Refining a nanobody against CysN/CysC

The surface this nanobody covers is made mostly of beta strands, with a few neighboring loops, and it mixes hydrophobic side chains with polar and charged ones. It belongs to the bifunctional enzyme CysN/CysC of Paraburkholderia ultramafica, and the sequence used may be just one domain of that protein.

Target: MLREAAPEPAKKLEADLCWFDDTPLSTQRKYLLRQTTNTVIARIGAIKQVLDVHTLSHATDRHDLTMNDIGRVSLTLQKPIVADAYDSHPGTGAFVLIDEATHHTVAAGMIREFSA

Starting nanobody: DVQLVESGGGSVQAGGSLRLSCAASGKTSSILAMGWFRQAPGKEREGVAAGNRFNGGTYYADSVKGRFTVSLDNAENTVYLQMNSLKPEDTALYYCAAFEFASSRDGGRSLIAYWGQGTQVTVSS

Structure prediction before any mutation:
């Protein structure tokens, strides 16, 4: 039997995402996370790594993502979701972020890990 | 692991064209961007062009803008470089590269780069 353990609901995630909006990512804003048919409020806790597509290099000590930047971030959700890492189940491991005020899609992401 | 295999290099006269391709295999779902680098003898490796796998955004070194076009086929995990109006100074070993973030278990701060073996492009005057 080659199964993984059944996923548990999670409120904290690590994800890779690409930023699509003119307004940079803010850790002080609430976003809507849409995953499959779920929509939950999310905040970005930290920007852990940034890939600068200009140079294809790691930019240390950055605290924002601007349009077309790719980053590894932590996310905290207002309520848990049932999801899998993208590598295991792309259908439930993908999400978008939506700006609550403008209703624009501001990011697309891939869930990488869960944290307690 | 990811393996990258380039093809399409060769010799061409100045003003000519070549098309490079690079196919990725292995665990490709973590790849965030793919691109092309080059290294001429006695010089440092430099970035040439790259594509973002999320939205298809592209980036070019100033020396190749308007002459080279990078494109990605995400379904085939393949990146291409169309090189037009080639000049002798474009002569180099061209490497395909693919990038992902290191896991938090590996210190969490580094970009992992995968490299192909390189394909030679030689432009004669």
């Amino acid at each position: 039997m080659l199964r993984e353990a059944a996923p548990e609901p999670a409120k904290k995630l690590e994800a890779d995402l690409c930023w699509f909006d003119d307004t940079p990512l803010s850790t002080q804003r609430k976003y809507l996370l849409r995953q499959t048919t779920n929509t939950v409020i999310a905040r970005i806790g930290a920007i852990k790594q940034v890939l600068d597509v200009h140079t294809l290099s790691h930019a240390t000590d950055r605290h924002d993502l601007t349009m077309n930047d790719i980053g590894r971030v932590s996310l905290t959700l207002q309520k848990p979701i049932v999801a899998d890492a993208y590598d295991s189940h792309p259908g439930t491991g993908a999400f978008v972020l939506i700006d609550e005020a403008t209703h624009h899609t501001v990011a697309a992401g891939m869930i990488r890990e869960f944290s307690a | 692991d990811v393996q990258l295999v380039e093809s399409g290099g060769g010799s061409v006269q100045a003003g000519g064209s070549l098309r490079l391709s690079c196919a990725a295999s292995g665990k490709t779902s973590s790849i965030l961007a793919m691109g092309w680098f080059r290294q001429a003898p006695g010089k440092e490796r430099e970035g040439v062009a790259a594509g973002n796998r999320f939205n298809g955004g592209t980036y070019y070194a100033d020396s190749v803008k308007g002459r080279f076009t990078v494109s990605l086929d995400n379904a085939e995990n393949t990146v291409y470089l169309q090189m037009n109006s080639l000049k002798p100074e474009d002569t180099a070993l061209y490497y395909c590269a693919a990038f992902e973030f290191a896991s938090s278990r590996d210190g969490g701060r580094s970009l992992i780069a995968y490299w192909g073996q390189g394909t030679q492009v030689t432009v004669s005057s």

All structures and binding outcomes here are computed, and none is measured. Residues are numbered sequentially along each chain, not by an antibody scheme. Mutations are always in the binder, and each step is compared with the reference, the best design so far. Because mutations come in groups, any explanation is an inference.

What do G108R and R109S do in the binder's CDR3? Gly108 only grazes the target's Gln49, and Arg109 brushes Gln49 and Thr60. Predicted affinity is essentially unchanged, so the starting design remains the reference. The new Arg108 finds no lasting partner, while Ser109 rests against the target's Lys48 and Gln49 and makes a backbone hydrogen bond to the latter. Added contacts evidently need not bring a gain.

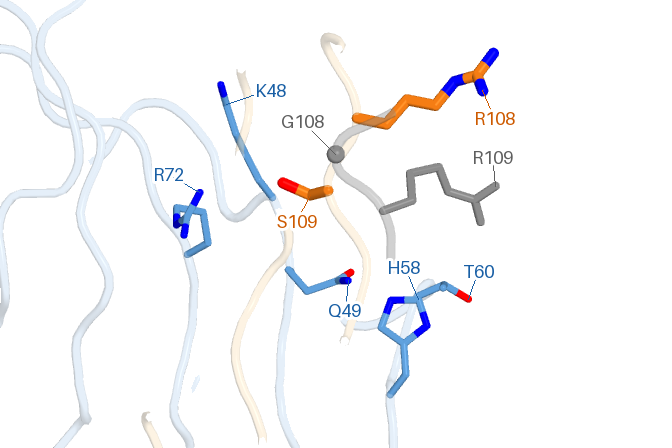
R109S and G108R near the target's Lys48, Gln49, Thr60 and Arg72, with old side chains in gray, new ones in orange and target residues in blue. In every panel, a dashed line is a polar contact in that particular model; the discussion ignores those that don't recur across predictions.

How does the design respond to G57A and S104P? Gly57 in CDR2 has no regular partner, and Ser104 in CDR3 hydrogen-bonds to the target's Glu113. The modelled interaction gets stronger, and this design becomes the reference. Ala57 now lies against the target's Asn68, Pro104 lies against Glu113, and the binder's Ser30 gains a hydrogen bond to Arg112. Both mutations restrict backbone motion, which may help hold the loops in a binding shape.

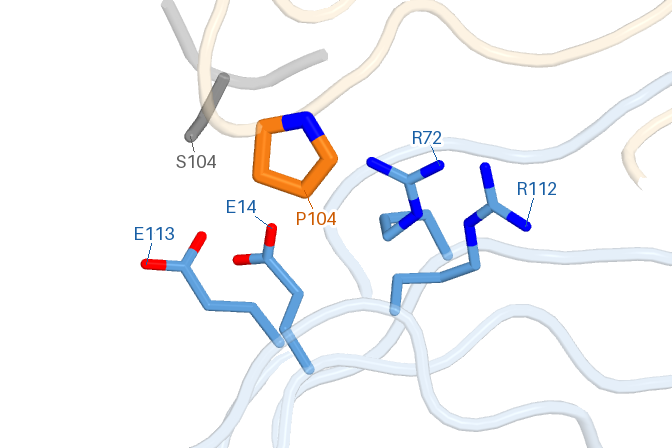
S104P beside the target's Glu14, Arg72, Arg112 and Glu113.

What follows from S29Y, F99L and R109D? In this reference, Ser29 of CDR1 skims the target's Met110, Phe99 sits on Leu56, and Arg109 leans on Gln49. Predicted affinity increases, and all three mutations are carried into a new reference. Tyr29 makes only glancing contact, Leu99 keeps the hold on Leu56, and Asp109 meets both Lys48 and Gln49. Elsewhere, the binder's Ser30 loses its bond to the target's Arg112, Phe101 gains one through its backbone, and Arg105 settles against the target's Glu113. An acid plausibly suits the neighborhood of Lys48 better than arginine does, though its share of the gain is unknown.

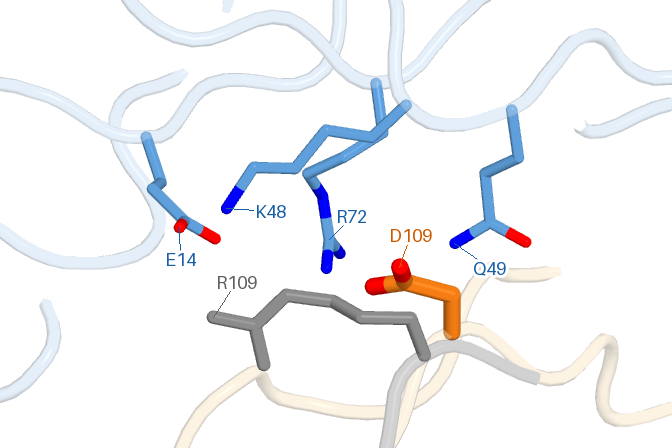
R109D with the target's Glu14, Lys48, Gln49 and Arg72.

What about F54W, A57L and D109N together? The binder's Phe54 fills a hydrophobic patch formed by the target's Leu17, Cys18, Ile70, Ala108 and Met110. Ala57 touches Asn68, and Asp109 touches Lys48 and Gln49. The modelled interaction gets weaker, and the reference stands. Trp54 spreads onto the target's Asp16 and Gly109, Leu57 stays on Asn68, and Asn109 hydrogen-bonds to Gln49 and Arg72, but the binder's Asn55 leaves the target's Phe20. The extra bulk may displace CDR2 from its seat.

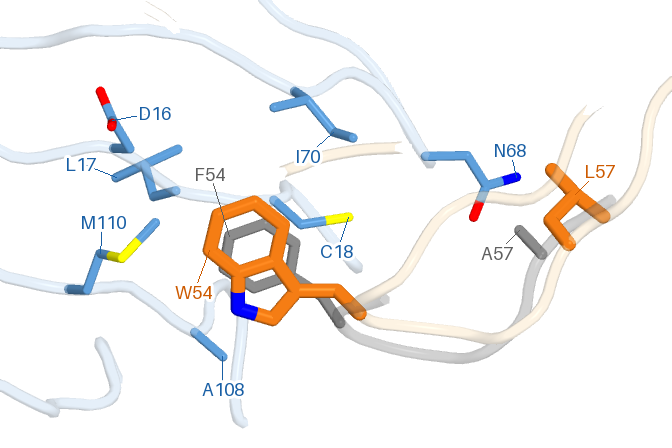
F54W and A57L against the target's Leu17, Cys18, Asn68, Ile70, Ala108 and Met110.

How do N55S and S110R fare? The binder's Asn55 rests on the target's Phe20 and hydrogen-bonds to Asn68, while Ser110 is in slight contact with His58. Predicted affinity holds about level, and the reference is kept. Ser55 reproduces both of asparagine's interactions, and Arg110 engages nothing consistently. Another small polar residue seems able to do the job at position 55.

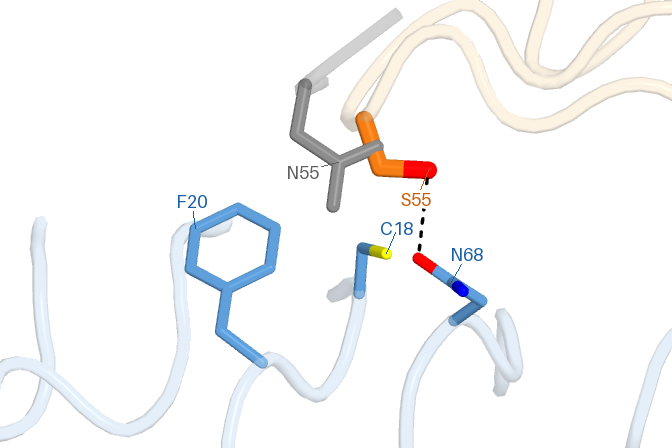
N55S near the target's Cys18, Phe20 and Asn68.

What comes of Y29A, E100D and F101N? Tyr29 brushes the target's Pro90 and Met110, and Glu100 has no settled contact. Phe101 lies across Gln49, Leu51, Gly71 and Arg72, with its backbone bonded to Arg112. Predicted affinity decreases sharply, and the mutations are dropped. Ala29 remains peripheral, Asp100 forms a salt bridge with the target's Arg112, and Asn101 hydrogen-bonds to Asp16, Gln49 and Arg72. Meanwhile the binder's Pro104 leaves Arg72 and Arg112, and Arg105 leaves Glu113. The new polar bonds, which must compete with water, probably cannot repay the loss of a well-packed aromatic ring.

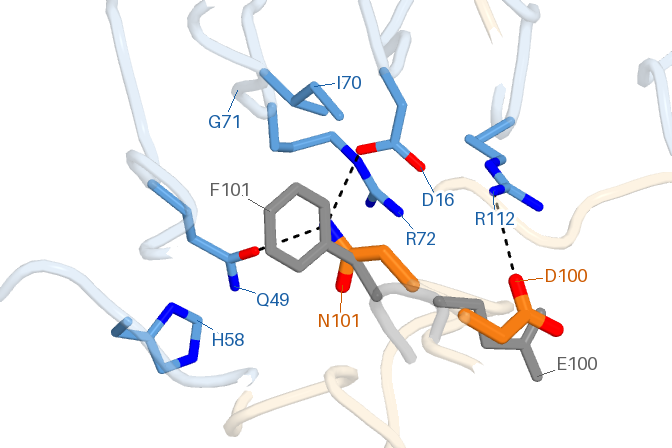
F101N and E100D among the target's Asp16, Gln49, Gly71, Arg72 and Arg112.

And if the mutations are N55Y and S103W? Asn55 holds the target's Phe20 and Asn68, whereas Ser103 just reaches Arg112. The pair is computed to be strongly unfavorable and is not kept. Tyr55 touches Asn68 without the hydrogen bond and gives up Phe20, while Trp103 lies on the target's Asp87 and Arg112. The binder's Ser30 gains a backbone bond to Arg112 as Phe101 loses its own, and Ala57 and Tyr59 come off the target's Asn68 and Val53. The large rings may be pushing both loops out of place.

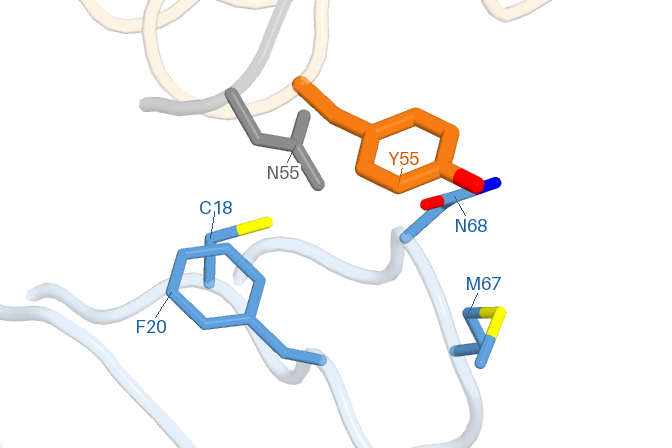
N55Y beside the target's Cys18, Phe20, Met67 and Asn68.

Where do N52F, A57D and P104H lead? The binder's Asn52 sits against the target's Ile70, Ala57 against Asn68, and Pro104 among Glu14, Arg72, Arg112 and Glu113. The modelled interaction gets much weaker, leaving the reference in place. No reliable bound arrangement emerges, so there are no new contacts to read. Crowding at 52, a charge at 57 and the loss of proline's rigidity are all possible causes.

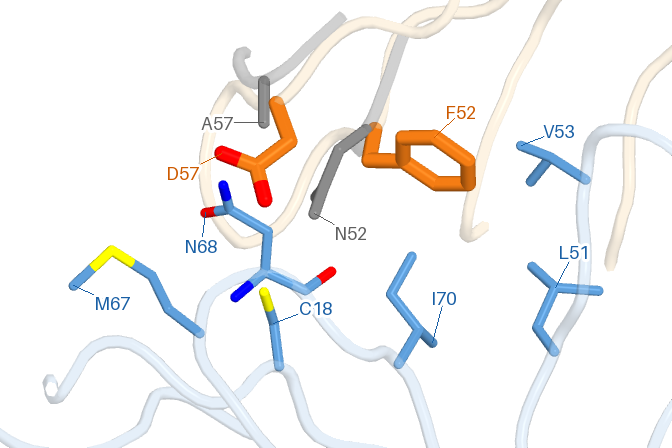
N52F and A57D, with the variant laid onto the earlier design's pose, near the target's Leu51, Val53, Asn68 and Ile70.

What is the effect of L32A, L99V and D109N? Leu32 in CDR1 contacts the target's Asp16, Leu51 and Ile70, Leu99 contacts Leu56, and Asp109 contacts Lys48 and Gln49. Little changes in predicted affinity, and the reference stays. Ala32 retains only Ile70, but Val99 reaches Leu51 as well as Leu56, and the binder's Phe101 picks up Ile70, so neighbors may be compensating. Asn109 again bonds to the target's Gln49 and Arg72. Its tolerance here points to the CDR2 mutations as the likelier problem when it accompanied F54W and A57L.

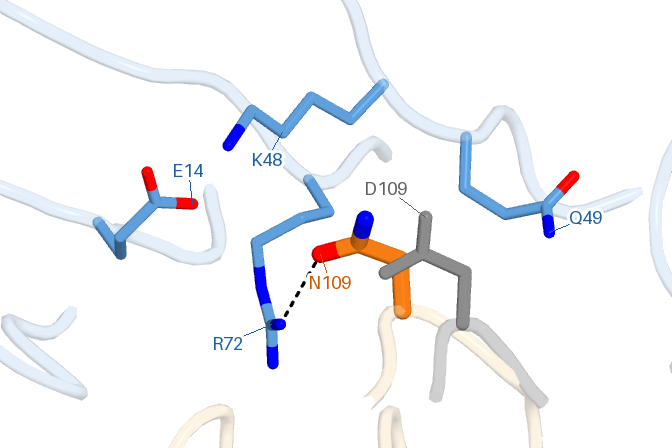
D109N with the target's Glu14, Lys48, Gln49 and Arg72.

What happens with I31L, L99F and D109G? Ile31 has no persistent contact, Leu99 rests on the target's Leu56, and Asp109 on Lys48 and Gln49. The modelled interaction is about as strong as before, so the reference is unchanged. Leu31 also stays clear of the target, Phe99 covers Leu56, and Gly109 merely grazes Gln49 and Arg72. Position 99 appears to accept several hydrophobic shapes, and the acid at 109 looks dispensable.

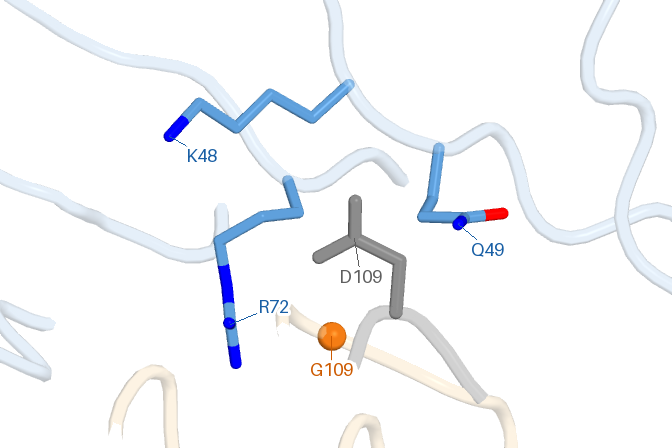
D109G near the target's Lys48, Gln49 and Arg72.

How does the binder take A33M and D109L? Ala33 lightly touches the target's Leu51, and Asp109 lies by Lys48 and Gln49. Predicted affinity decreases steeply, and neither mutation is kept. Met33 presses on Leu51 and Ile70, while Leu109 trades Lys48 for the target's Ala59, Thr60 and Asp61. The backbone bonds from the binder's Phe101 to Arg112 and from Ala102 to Arg72 both disappear. Either larger side chain could be pulling CDR3 out of register.

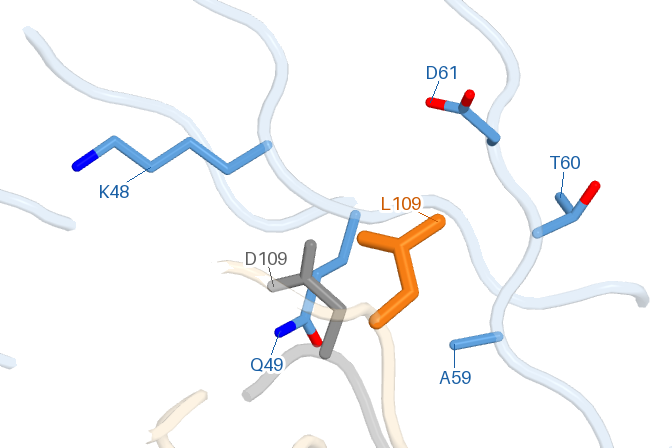
D109L, with the old binder laid onto the new pose, beside the target's Lys48, Gln49, Ala59, Thr60 and Asp61.

What do A33I and F54V bring? Ala33 is at the edge of the target's Leu51, and Phe54 occupies the patch around Leu17, Ile70 and Met110. The combination is computed to be very unfavorable and is discarded. The complex cannot be modelled with confidence. Valine may be too short to fill the patch, and isoleucine, like methionine, may be too large for position 33.

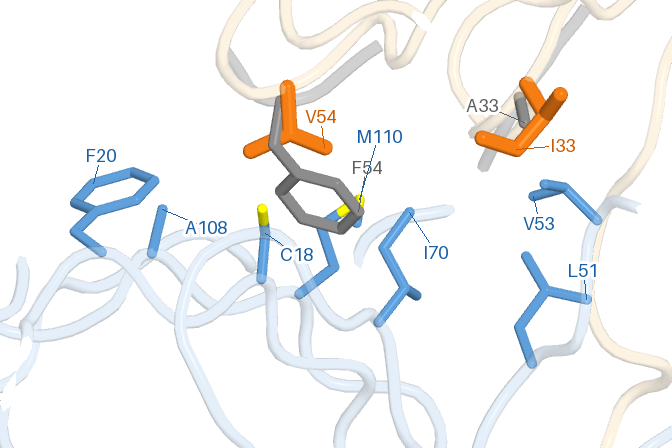
F54V and A33I near the target's Cys18, Leu51, Ile70, Ala108 and Met110.

What is the result of L32I and D109E? Leu32 touches the target's Asp16, Leu51 and Ile70, and Asp109 touches Lys48 and Gln49. Predicted affinity decreases, so the reference holds. Ile32 keeps the same partners, but Glu109 only skims Gln49, and the binder's Phe101 and Pro104 both lose their hold on the target's Arg112. Since glycine is tolerated at 109, the lost contacts there explain little. Isoleucine's branching close to the backbone, or glutamate's length, may be shifting the fit.

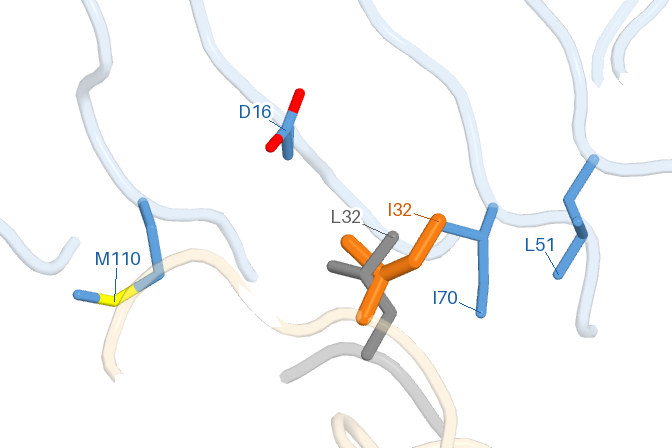
L32I against the target's Asp16, Leu51, Ile70 and Met110.

What of P104E, D109H and S110T, all in CDR3? Pro104 nestles among the target's Glu14, Arg72, Arg112 and Glu113, Asp109 meets Lys48 and Gln49, and Ser110 brushes His58. The modelled interaction weakens, and the reference is retained. Glu104 forms a salt bridge with Lys48 but comes close to the like-charged Glu14. His109 keeps aspartate's partners, and Thr110 bonds to Gln49 through its backbone. The binder's Phe101 loses its bond to Arg112, and Arg105 slips off Glu113. Repulsion and a looser loop could both contribute.

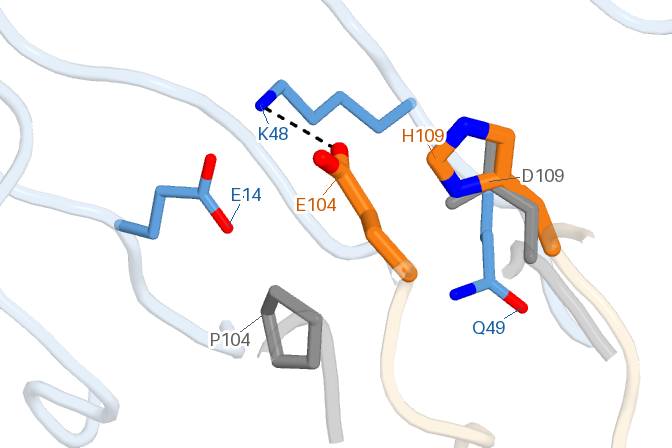
P104E and D109H, with the old binder laid onto the new pose, near the target's Glu14, Lys48 and Gln49.

How do L32D, N55G and F101L play out? Leu32 lies on the target's Asp16, Leu51 and Ile70, Asn55 on Phe20 and Asn68, and Phe101 across Gln49, Leu51, Gly71 and Arg72. These mutations are computed to be unfavorable and are not carried forward. Asp32 gains a salt bridge with the target's Arg112 but sits near the negative Asp16. Leu101 keeps the ring's packing partners, though its backbone bonds to Arg72 in place of Arg112. Gly55 loses its contacts, and the binder's Phe54 lifts off Leu17 and Ile70. Charge repulsion and a less securely seated CDR2 are plausible causes.

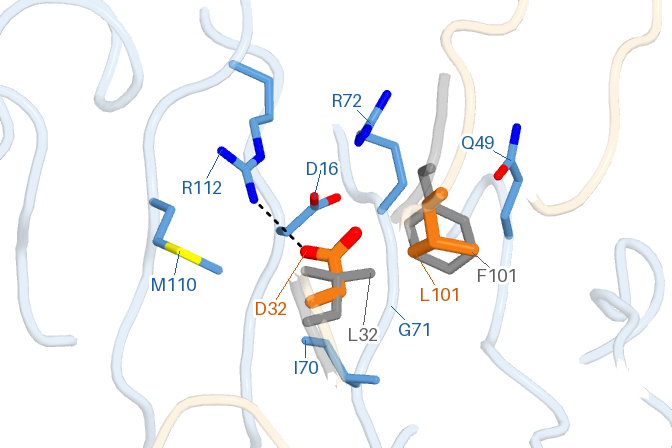
F101L and L32D among the target's Asp16, Gln49, Ile70, Arg72 and Arg112.

What changes with L32V, A50S and E100D? Leu32 contacts the target's Asp16, Leu51 and Ile70, Ala50 grazes Val53, and Glu100 has no regular partner. There is a large decrease in predicted affinity, and the reference stays. Val32 loses Leu51, Ser50 touches Leu56 and bonds to the backbone of Val53, and Asp100 finds no partner. The binder's Phe101 and Pro104 again let go of the target's Arg112, and Asp109 leaves Gln49. Alanine at 32 gives up Leu51 without a penalty, so the contacts at the mutated sites do not explain so large a drop.

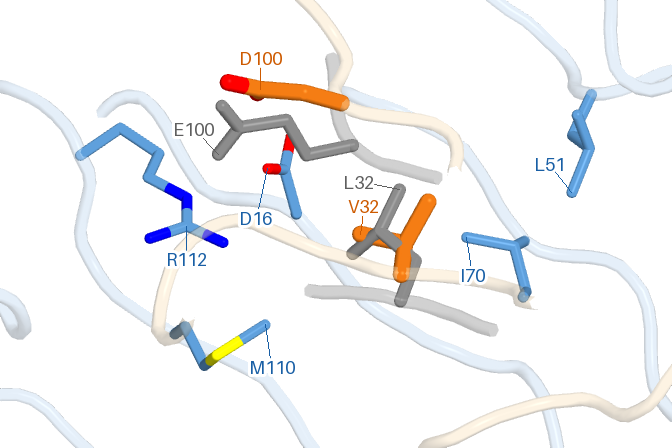
L32V and E100D near the target's Asp16, Leu51, Ile70, Met110 and Arg112.

The best design overall is the one from the third step, carrying S29Y, G57A, F99L, S104P and R109D. Its predicted affinity is far higher than that of the starting nanobody, and its interface is modelled with confidence.

Final design: DVQLVESGGGSVQAGGSLRLSCAASGKTYSILAMGWFRQAPGKEREGVAAGNRFNGATYYADSVKGRFTVSLDNAENTVYLQMNSLKPEDTALYYCAALEFASPRDGGDSLIAYWGQGTQVTVSS

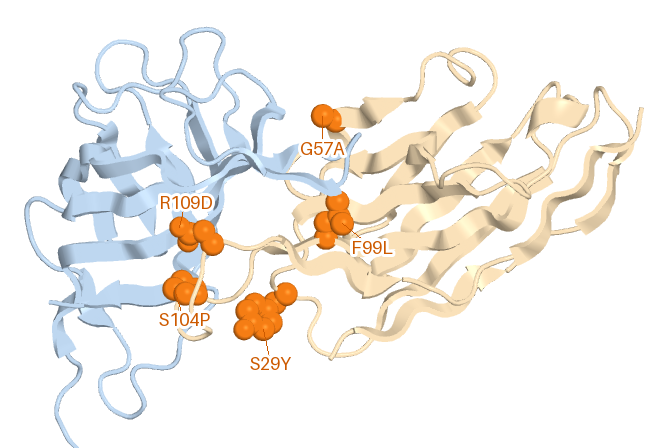
The final complex, with the target in pale blue, the binder in pale orange and the side chains that differ from the start as orange spheres.

What, then, does this target want from a binder? The predictions favor keeping its hydrophobic surface covered, with Phe54 in the patch around the target's Leu17, Ile70 and Met110, Phe101 over Leu51 and Gly71, and leucine, valine or phenylalanine at 99 against Leu56. Around these, they favor leucine or alanine at 32, alanine at 33 and 57, and asparagine or serine at 55 to bond with the target's Asn68.

In CDR3, the predictions favor Pro104 and a loop shape that preserves the backbone bonds from Phe101 and Ala102 to the target's Arg112 and Arg72, along with the salt bridge from Arg105 to the target's Glu113. Position 109 accepts small residues such as aspartate, asparagine or glycine.

They disfavor added bulk at 33 and in CDR2, isoleucine or valine at 32, aspartate at 100, acids placed beside the target's Glu14 or Asp16, and trading hydrophobic packing for polar bonds. No mutation is tested alone, so these preferences are inferred from combinations.